Substitutions in an antibody Fv against a MoaD/ThiS family protein

The target is a MoaD/ThiS family protein from Thermogladius calderae: MRVRVFFVGEAASIFGRRFVDVEFDEEEVELRRLVEKLREFESYRRLEERLNLVWFLVGDLQAAPTTRLRDGDVVTVMPPLYEGG

The starting Fv, with VH and VL each numbered sequentially: VH: QVQLQQSGAELVRAGSSVKMSCKASGYTFTNHEINWVKQRPGQGLEWIGYIRTKRGTTSYNEKFKGKTTLTVDRSSSTAYMQLRSLTSEDAAVYFCARNVLLESPGSTEAFDSWGQGTTLTVSS VL: DIQMTQTTSSLSASLGDRVTISCRASQDVEDGVNWYQQKPDGTVKLLIYYADDLYSGVPSRFSGSGSGTDYSLTISNLEHEDIATYFCQQFLSHPWTFGGGTKLEIK

This is the structural model for those sequences.
Amino acid sequence: MRVRVFFVGEAASIFGRRFVDVEFDEEEVELRRLVEKLREFESYRRLEERLNLVWFLVGDLQAAPTTRLRDGDVVTVMPPLYEGG
Amino acid sequence: QVQLQQSGAELVRAGSSVKMSCKASGYTFTNHEINWVKQRPGQGLEWIGYIRTKRGTTSYNEKFKGKTTLTVDRSSSTAYMQLRSLTSEDAAVYFCARNVLLESPGSTEAFDSWGQGTTLTVSS
Amino acid sequence: DIQMTQTTSSLSASLGDRVTISCRASQDVEDGVNWYQQKPDGTVKLLIYYADDLYSGVPSRFSGSGSGTDYSLTISNLEHEDIATYFCQQFLSHPWTFGGGTKLEIK
């Protein structure tokens, strides 16, 4: 399966690209598996170091580590919009 | 040395089918997809589709669905494109190309190695 | 479909010149633009990907720039080997689409 990952705002500036494609052998994986793959990019590790917290969207919805991903899904990586309320 | 070697020029009668090949060498075939591109004189380049070589899954430009079938033979590191019901509109040069792998597990849809092209001529 | 427009179909310049080839997308393509060189013999090479990343082994006199809908390829210090047709391509959204090409001739 293939997932397209977009980086927005400061996440895009730190990562250095607006989007990349990530492939898995499985037909479906949890979001935590995508995050493990993203950490193989040096630029993503730099992103996590500079941003204490990042949000993940799957489509338009905020996602959890257990959110299921399928072929063609779009994941967005972004800085939090607000510092805690 | 990465190389995509395409089959030779084809002269084929209108209404029939043709199957052309694209043999890869110098890299791990199953790590990349193979894309196919059509070039008619004065028409520029048109993306036909790709095939992911590990599982044989395909994605087609809607314009070419029904016209084309993409397949692979992993044992020979060869991709194939079949064109059916040929017309004069199908006369073109057809390229195969592989996508770029990024520095990590990522990939992108830029084409860093292209075959030499297969010229298709269609006779009435 | 996203249209990629190269309004200049042919371009003539002298050795040593600097030329810029433009490409406009019908919508924002998020820097998902590549540039290709097609030599007169039909050989196609990748020059630039992600709008401004120089592909490995490509001479540094080639550079890409732009964002949103407007992208450019710049060739500095033109050489005889630069005689070719140059195509832009977007990869933000299926189907991937190419510009019509800009043919570069050297006087």
């Amino acid at each position: 399966m293939r997932v397209r990952v977009f980086f927005v705002g400061e996440a895009a500036s730190i990562f250095g690209r607006r989007f990349v494609d990530v492939e898995f052998d499985e037909e479906e994986v949890e979001l935590r598996r995508l995050v493990e793959k993203l950490r193989e990019f040096e630029s993503y590790r730099r992103l996590e170091e500079r941003l204490n917290l990042v949000w993940f969207l799957v489509g338009d919805l905020q996602a959890a580590p257990t959110t299921r991903l399928r072929d063609g899904d779009v994941v967005t990586v972004m800085p939090p919009l607000y510092e805690g309320g | 040395q990465v190389q995509l070697q395409q089959s030779g020029a084809e002269l084929v009668r209108a209404g029939s089918s043709v199957k052309m090949s694209c043999k890869a060498s110098g890299y791990t075939f199953t790590n990349h997809e193979i894309n196919w591109v059509k070039q008619r004189p004065g028409q520029g380049l048109e993306w036909i589709g790709y095939i992911r070589t590990k599982r044989g899954t395909t994605s087609y430009n809607e314009k070419f669905k029904g016209k084309t079938t993409l397949t692979v033979d992993r044992s020979s590191s060869t991709a194939y494109m079949q064109l059916r019901s040929l017309t004069s509109e199908d006369a073109a040069v057809y390229f195969c190309a592989r996508n770029v792998l990024l520095e990590s597990p990522g990939s992108t849809e830029a084409f860093d190695s292209w075959g030499q092209g297969t010229t298709l001529t269609v006779s009435s | 479909d996203i249209q990629m427009t190269q309004t200049t179909s042919s371009l003539s310049a002298s050795l040593g010149d600097r030329v810029t080839i433009s490409c406009r997308a019908s919508q924002d393509v998020e820097d998902g633009v590549n540039w290709y060189q097609q030599k007169p013999d039909g050989t196609v090479k990748l020059l630039i990907y992600y709008a401004d990343d120089l592909y490995s082994g490509v001479p540094s006199r080639f550079s890409g720039s732009g964002s949103g809908t407007d992208y450019s390829l710049t060739i500095s210090n033109l050489e005889h080997e630069d005689i070719a047709t140059y195509f832009c391509q977007q990869f933000l959204s299926h189907p991937w689409t190419f510009g019509g090409g800009t043919k570069l001739e050297i006087k």

All structures and binding effects described here are inferred by computation, and none is an experimental observation.

1. According to the prediction, VH Ser107Gly and Glu109Gly with VL Asp53Gly and Phe91Trp make the Fv much worse at holding the target. The glycines at VH 109 (CDR-H3) and VL 53 (CDR-L2) give up salt bridges to target Arg2 and Arg17, respectively, and VL Asp31 loses its bridge to target Arg18. VH Gly107 keeps the backbone hydrogen bond to target Asp21, while VL Trp91 adds packing against target Arg4. Leaving three arginines with fewer partners plausibly outweighs that gain. The starting design remains the baseline.

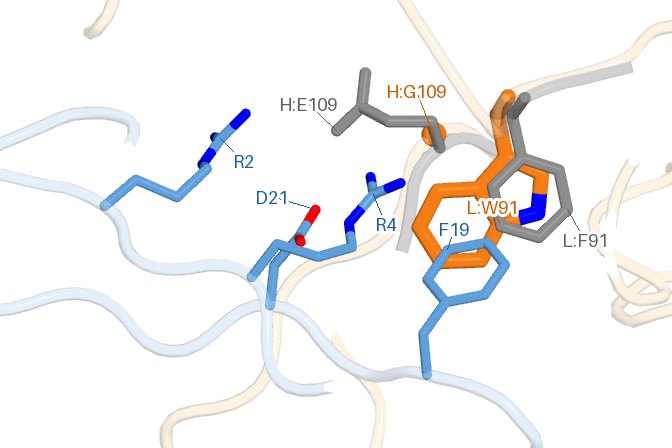
VL Phe91Trp and VH Glu109Gly near target Arg2, Arg4, Phe19 and Asp21, with old side chains gray, new ones orange and target residues blue. In every panel, a dashed line is a polar contact in that particular model; the text goes by what most predictions agree on, which may be fewer bonds.

2. When VH Asn99Lys, VH Leu102Asp and VL Asp31Tyr enter the Fv, predicted affinity falls steeply. No reliable complex emerges, so only the old contacts offer clues. In CDR-H3, VH Asn99 grazes target Arg2, where lysine might be repelled, and VH Leu102 rests against target Val20, a poor partner for a carboxylate. Tyrosine at VL 31 in CDR-L1 cannot preserve the salt bridge to target Arg18. All three are discarded.

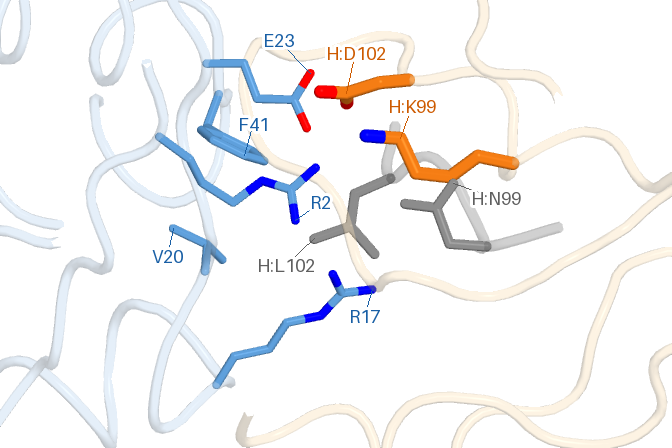
VH Asn99Lys and Leu102Asp with target Arg2, Arg17, Val20, Glu23 and Phe41.

3. Relative to the baseline, VH Arg52Tyr, Lys54Tyr and Pro105His with VL Leu92Phe are predicted to weaken the association greatly. The variant cannot be placed with confidence. In the baseline, VH Arg52 and Lys54 of CDR-H2 pair with target Asp71 and Asp25, and tyrosine supplies neither charge. The other substitutions enlarge residues already in contact: VH Pro105 with target Lys37 and Phe41, and VL Leu92 with target Phe6 and Phe19. The baseline stands.

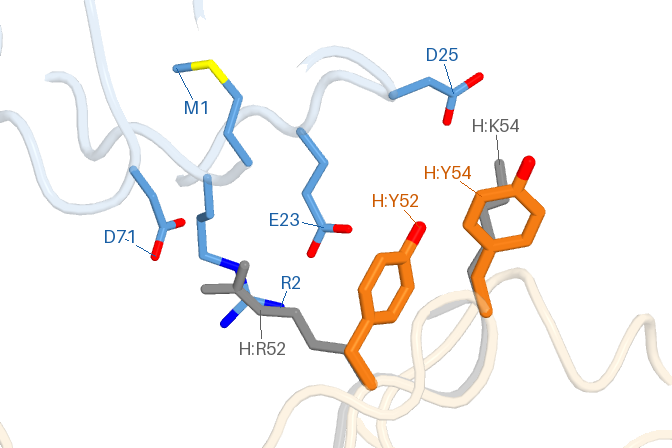
VH Arg52Tyr and Lys54Tyr, overlaid on the baseline pose, with target Met1, Arg2, Glu23, Asp25 and Asp71.

4. The variant with VH Arg52Tyr, VH Ser104Asp and VL Leu92Arg is expected to bind far less well. Its position on the target is again uncertain. Besides removing the cation that pairs with target Asp71, it puts an arginine in CDR-L3 near target Arg4 and two phenylalanines, and an aspartate in CDR-H3 near target Glu40. Any of these could contribute, and the set is dropped.

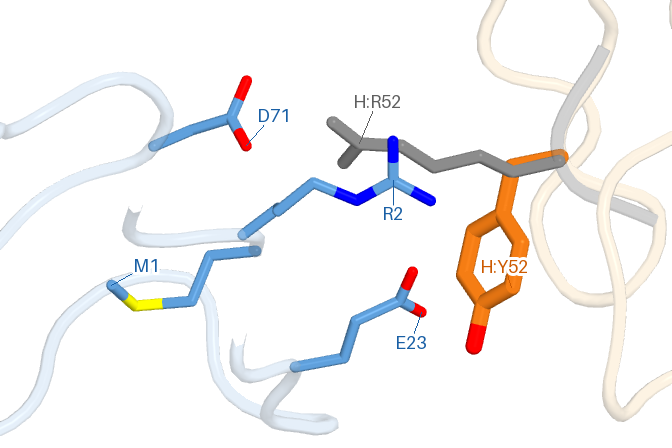
VH Arg52Tyr, overlaid on the baseline pose, with target Met1, Arg2, Glu23 and Asp71.

5. The combination of VH Ser104Asp, Ser107Val and Glu109Tyr seems, in the model, to help binding. VH Val107 retains the backbone hydrogen bond to target Asp21 and adds packing against that residue and target Arg2. VH Tyr109 exchanges a salt bridge to target Arg2 for a hydrogen bond and packing, and removes a negative charge beside target Asp21. Neutral side chains may suit a strand surface where opposite charges lie so close together. The gain comes although VH Asp104 approaches the like-charged target Glu40 and VH Tyr50 loses its hydrogen bond to target Arg2. This variant becomes the baseline.

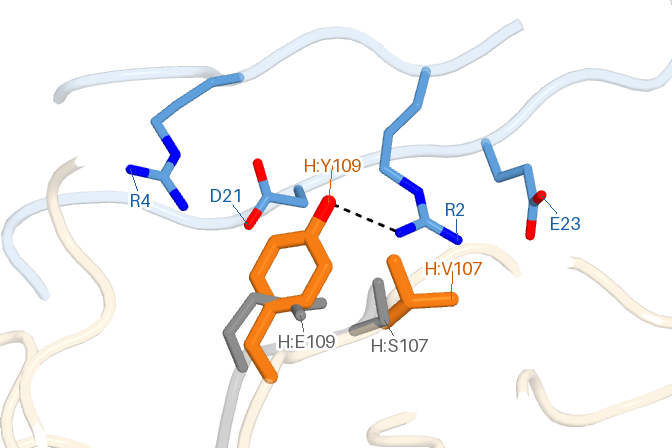
VH Ser107Val and Glu109Tyr with target Arg2, Arg4, Asp21 and Glu23.

6. VH Glu33Asp and Val100Leu with VL Glu30Ser and Phe91Met are likely, by computation, to benefit binding. The shorter VH Asp33 in CDR-H1 keeps the salt bridge to target Arg2, and VH 100 has no lasting contact in either form. VL Ser30 still lies against target Arg18 and Phe19 but no longer reaches Phe6. VL Met91 gives up packing with target Phe19, and VH Tyr109 loses its hydrogen bond to target Arg2. These contacts do not explain the improvement. All four substitutions are carried forward.

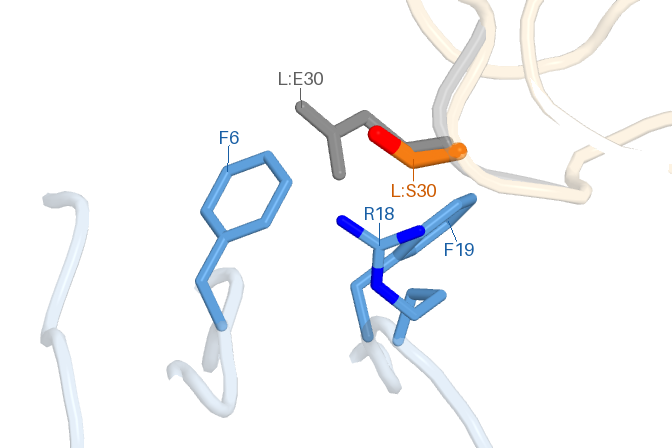
VL Glu30Ser with target Phe6, Arg18 and Phe19.

7. According to the prediction, VH Glu103Pro, VH Pro105Gly and VL Trp96Phe make the Fv better at holding the target. Neither VH Pro103 nor VL Phe96 makes a steady contact, and VH Gly105 surrenders most of the proline's packing with target Lys37, Glu40 and Phe41. VL Met91 also loses its backbone hydrogen bond to target Arg4. VH Tyr109, however, now hydrogen-bonds to both target Arg2 and Asp21 and lies against the latter. Moving the proline may let CDR-H3 seat this tyrosine better. The variant is the new baseline.

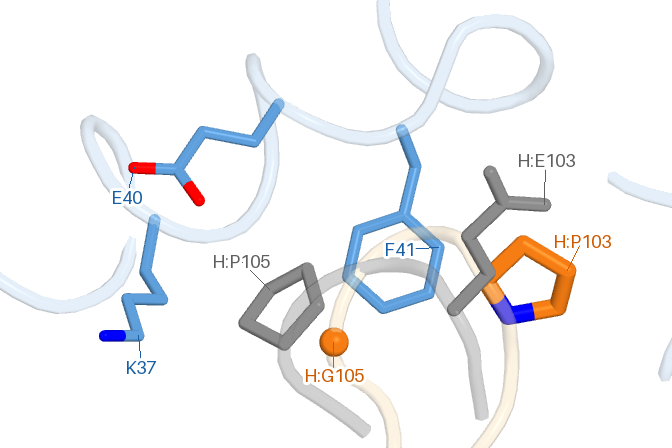
VH Pro105Gly and Glu103Pro with target Lys37, Glu40 and Phe41.

8. With VH Asn99Val, VL Ser30Asn and VL Met91Asn in place, computed affinity drops sharply. VL Asn30 gains a hydrogen bond to target Arg18, while the other two positions remain marginal to the interface. VH Tyr109 loses its packing with target Asp21, which hints at an indirect effect on CDR-H3 but hardly accounts for so large a loss. The baseline is kept.

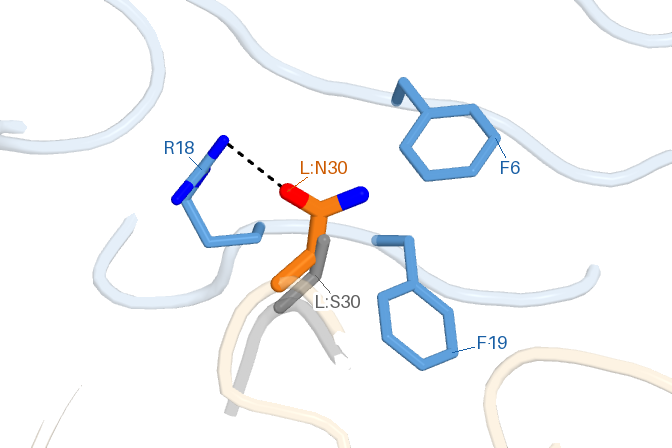
VL Ser30Asn with target Phe6, Arg18 and Phe19.

9. Compared with the baseline, VH Arg52Gly, VH Gly106His and VL Val29Leu weaken the modelled association severely. Glycine at VH 52 abolishes the salt bridge to target Asp71 and the packing with target Arg2. VH His106 makes fuller contact with target Val20 and Phe41, but its neighbours suffer: VH Val107 leaves target Arg2, and VH Tyr109 loses its hydrogen bond to target Asp21. VL 29 only brushes target Phe19 in either form. The new packing apparently cannot repay these losses, and nothing is retained.

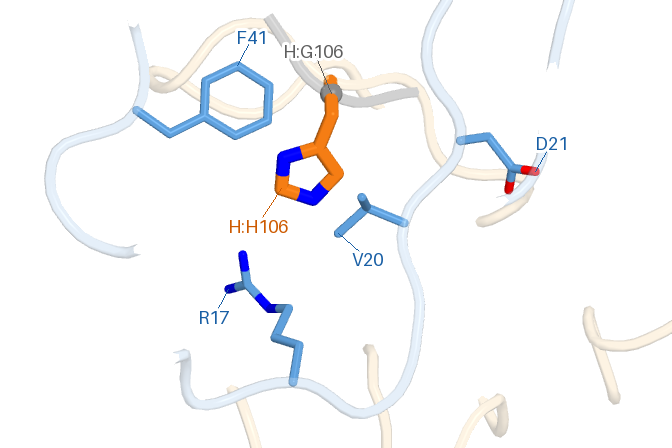
VH Gly106His with target Arg17, Val20, Asp21 and Phe41.

10. The variant carrying VH Arg55Lys, Leu102Glu and Asp104Asn probably binds much more weakly, according to the model. Locally the chemistry looks reasonable. VH Lys55 preserves the hydrogen bond to the backbone of target Asp25, VH Glu102 turns packing with target Arg17 into a salt bridge, and VH Asn104 adds contact with target Glu40. The cost may lie in desolvating the new carboxylate, or in the hydrogen bond lost between VH Tyr109 and target Asp21. The baseline is unchanged.

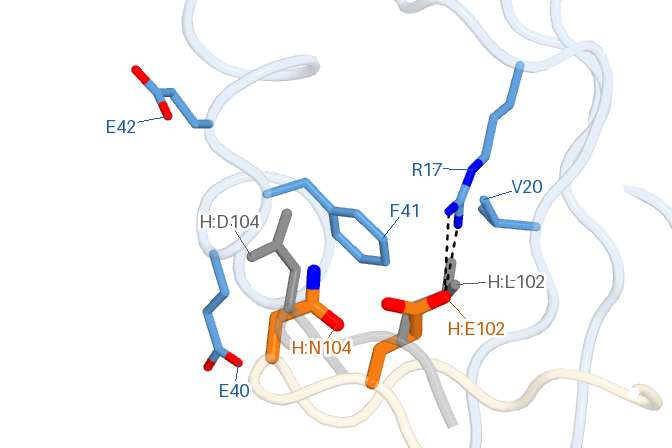
VH Asp104Asn and Leu102Glu with target Arg17, Val20, Glu40, Phe41 and Glu42.

11. Combining VH Asp104Ala with VL Gly32Val, Tyr49Gln and Met91Leu seems to hurt predicted binding badly. No dependable binding geometry is found. In the baseline, VH Asp104 rests against target Phe41, while the three VL residues only skim target Arg4, Arg17 and Phe19. A branched valine at VL 32 in CDR-L1 might crowd target Phe19 or strain the loop, but this round cannot isolate it. The set is rejected.

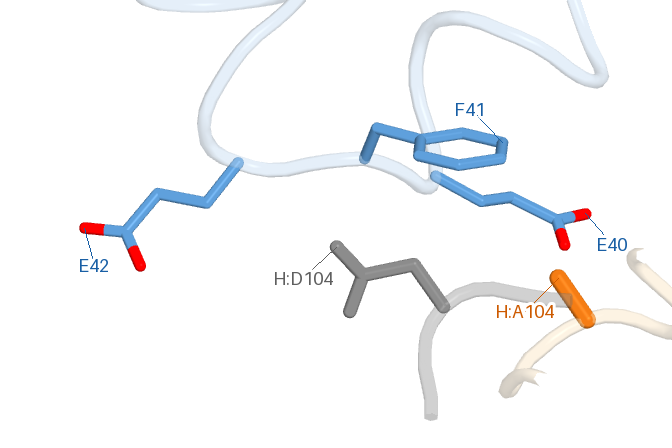
VH Asp104Ala, overlaid on the baseline pose, with target Glu40, Phe41 and Glu42.

12. VH Leu102Tyr, Asp104Tyr and Gly105Ala are likely, on the computed comparison, to be strongly detrimental. All three larger side chains find partners. VH Tyr102 moves from target Arg17 to Val20 and Phe41, VH Tyr104 shifts from target Phe41 to Glu40, and VH Ala105 meets target Lys37. VH Tyr109 meanwhile loses its hydrogen bond to target Asp21, suggesting that bulk at the tip of CDR-H3 disturbs contacts further along the loop. The baseline holds.

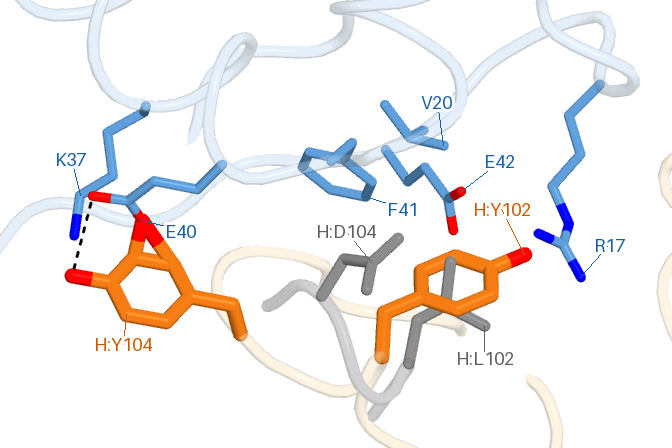
VH Leu102Tyr and Asp104Tyr with target Arg17, Val20, Lys37, Glu40, Phe41 and Glu42.

13. According to the prediction, VH Arg52Tyr with VL Tyr49Glu and Tyr50Trp makes the Fv worse at holding the target. VH Tyr52 lies against target Glu23 and has no bridge to target Asp71. VL Trp50 in CDR-L2 still covers target Arg17 and Phe19 but lacks the tyrosine's hydrogen bond to the Phe19 backbone. A new salt bridge from the framework residue VL Glu49 to target Arg17, and a restored hydrogen bond from VH Tyr50 to target Arg2, appear not to compensate. None of the three is kept.

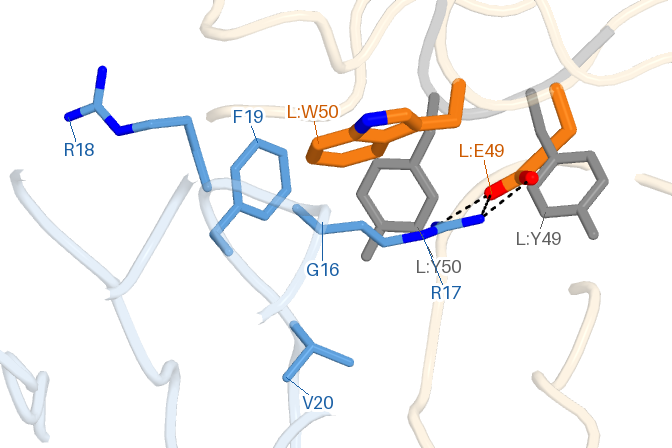
VL Tyr50Trp and Tyr49Glu with target Gly16, Arg17, Arg18, Phe19 and Val20.

14. When VH Leu102Trp and VL Asp28Tyr, Gly32Val and Asp53Trp are introduced, expected affinity falls a long way. The model settles on no trustworthy complex. All four substitutions add bulk around target Arg17, Arg18 and Phe19, and tryptophan cannot reproduce the salt bridge from VL Asp53 to target Arg17. Crowding and lost charge pairing are both plausible causes. The baseline stays.

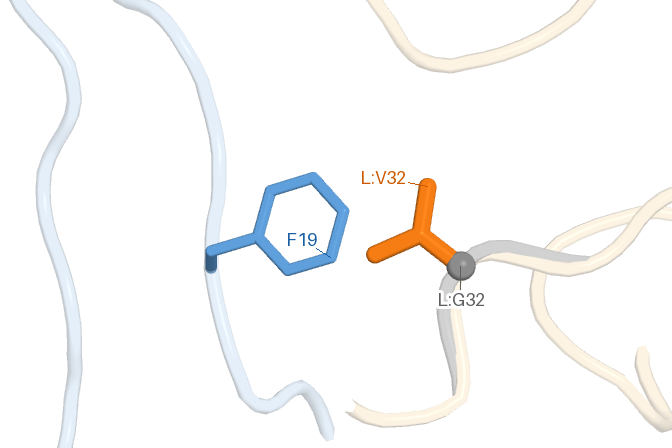
VL Gly32Val, overlaid on the baseline pose, with target Phe19.

15. Relative to the baseline, VH Tyr50Leu, Arg52Asn, Arg55Lys and Leu102Val greatly weaken the predicted association. VH Asn52 hydrogen-bonds to target Glu23 in place of the salt bridge to Asp71, while VH Lys55 keeps its bond to the target Asp25 backbone. VH Leu50 loses a faint contact with target Arg2, and the shorter VH Val102 scarcely reaches target Arg17. VH Tyr109 also disengages from target Asp21. With several contacts thinned at once, no single cause stands out. The variant is set aside.

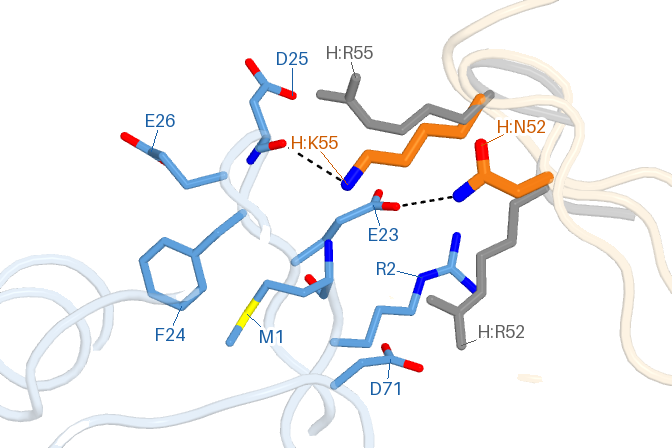
VH Arg52Asn and Arg55Lys with target Met1, Arg2, Glu23, Phe24, Asp25, Glu26 and Asp71.

16. The variant with VH Asp33Glu, Pro103Glu and Tyr109Glu and VL Ser30Glu is predicted to bind less well. All four positions revert to their starting glutamates. VH Glu33 and Glu109 both form salt bridges with target Arg2, VL Glu30 forms one with target Arg18, and VH Glu103 has no stable partner. The tyrosine's hydrogen bond and packing with target Asp21 disappear. Extra salt bridges thus need not improve a design, perhaps because charged groups pay heavily to shed water. The baseline is retained.

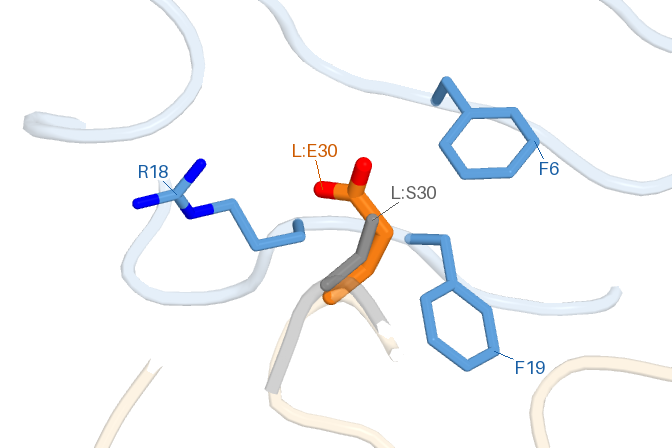
VL Ser30Glu with target Phe6, Arg18 and Phe19.

17. The set of VH Leu102Thr, VH Tyr109His, VL Gly32Ser and VL Tyr49Phe seems, computationally, to do great harm to binding. VH His109 makes only glancing contact with target Arg2 and Asp21, probably being too short to bond as tyrosine does. VH Thr102 and VL Phe49 merely graze target Arg17. VL Ser32 presses against target Phe19, while VL Ser30 loses that contact and VL Leu92 loses target Phe6. A new salt bridge from VH Arg55 to target Glu27 does not rescue the variant, and the baseline stands.

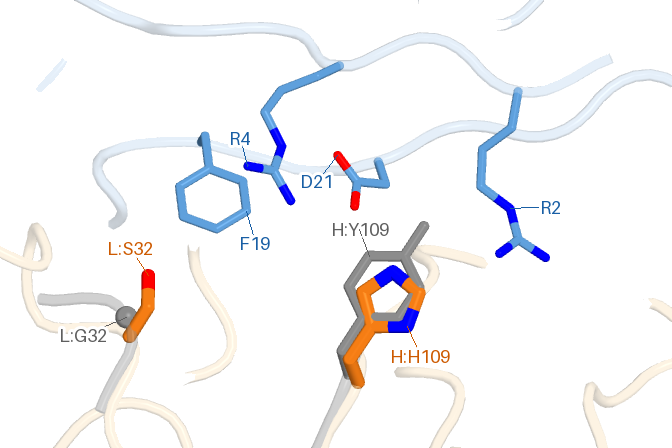
VH Tyr109His and VL Gly32Ser with target Arg2, Arg4, Phe19 and Asp21.

The best design is that of round 7, which also carries the substitutions of rounds 5 and 6. It is predicted to bind far better than the starting Fv, with a confidently modelled interface: VH: QVQLQQSGAELVRAGSSVKMSCKASGYTFTNHDINWVKQRPGQGLEWIGYIRTKRGTTSYNEKFKGKTTLTVDRSSSTAYMQLRSLTSEDAAVYFCARNLLLPDGGVTYAFDSWGQGTTLTVSS VL: DIQMTQTTSSLSASLGDRVTISCRASQDVSDGVNWYQQKPDGTVKLLIYYADDLYSGVPSRFSGSGSGTDYSLTISNLEHEDIATYFCQQMLSHPFTFGGGTKLEIK

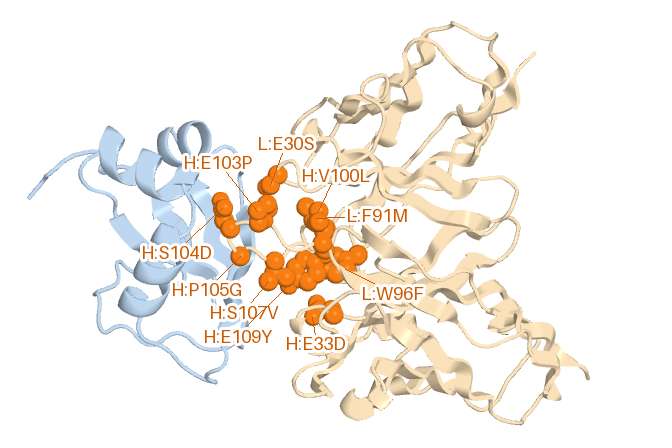
The final complex, with the target pale blue, the Fv pale orange and side chains that differ from the start shown as orange spheres.

The predictions favor a binder that meets the target's strands with a mixture of charge pairing, hydrogen bonding and packing. Target Arg2 takes a carboxylate from VH 33, while neutral VH Val107 and Tyr109 engage both target Arg2 and Asp21. The acidic target loops call for cations: VH Arg52 for Asp71 and VH Lys54 for Asp25, with VH Arg55 bonding to the Asp25 backbone. Target Arg17 takes VL Asp53 and the nonpolar VH Leu102. Around target Phe19, the favored residues are a small Ser30, a hydrogen-bonding Tyr50 and an aliphatic Leu92 on VL, the last also contacting target Phe6 and Arg4.

The predictions disfavor every tested set that replaces VH Arg52, VH Leu102, VH Tyr109 or VL Gly32, although substitutions always come in groups and individual blame remains an inference. They also argue against extra bulk at the tip of CDR-H3, and against buying new salt bridges at the expense of the tyrosine that spans target Arg2 and Asp21.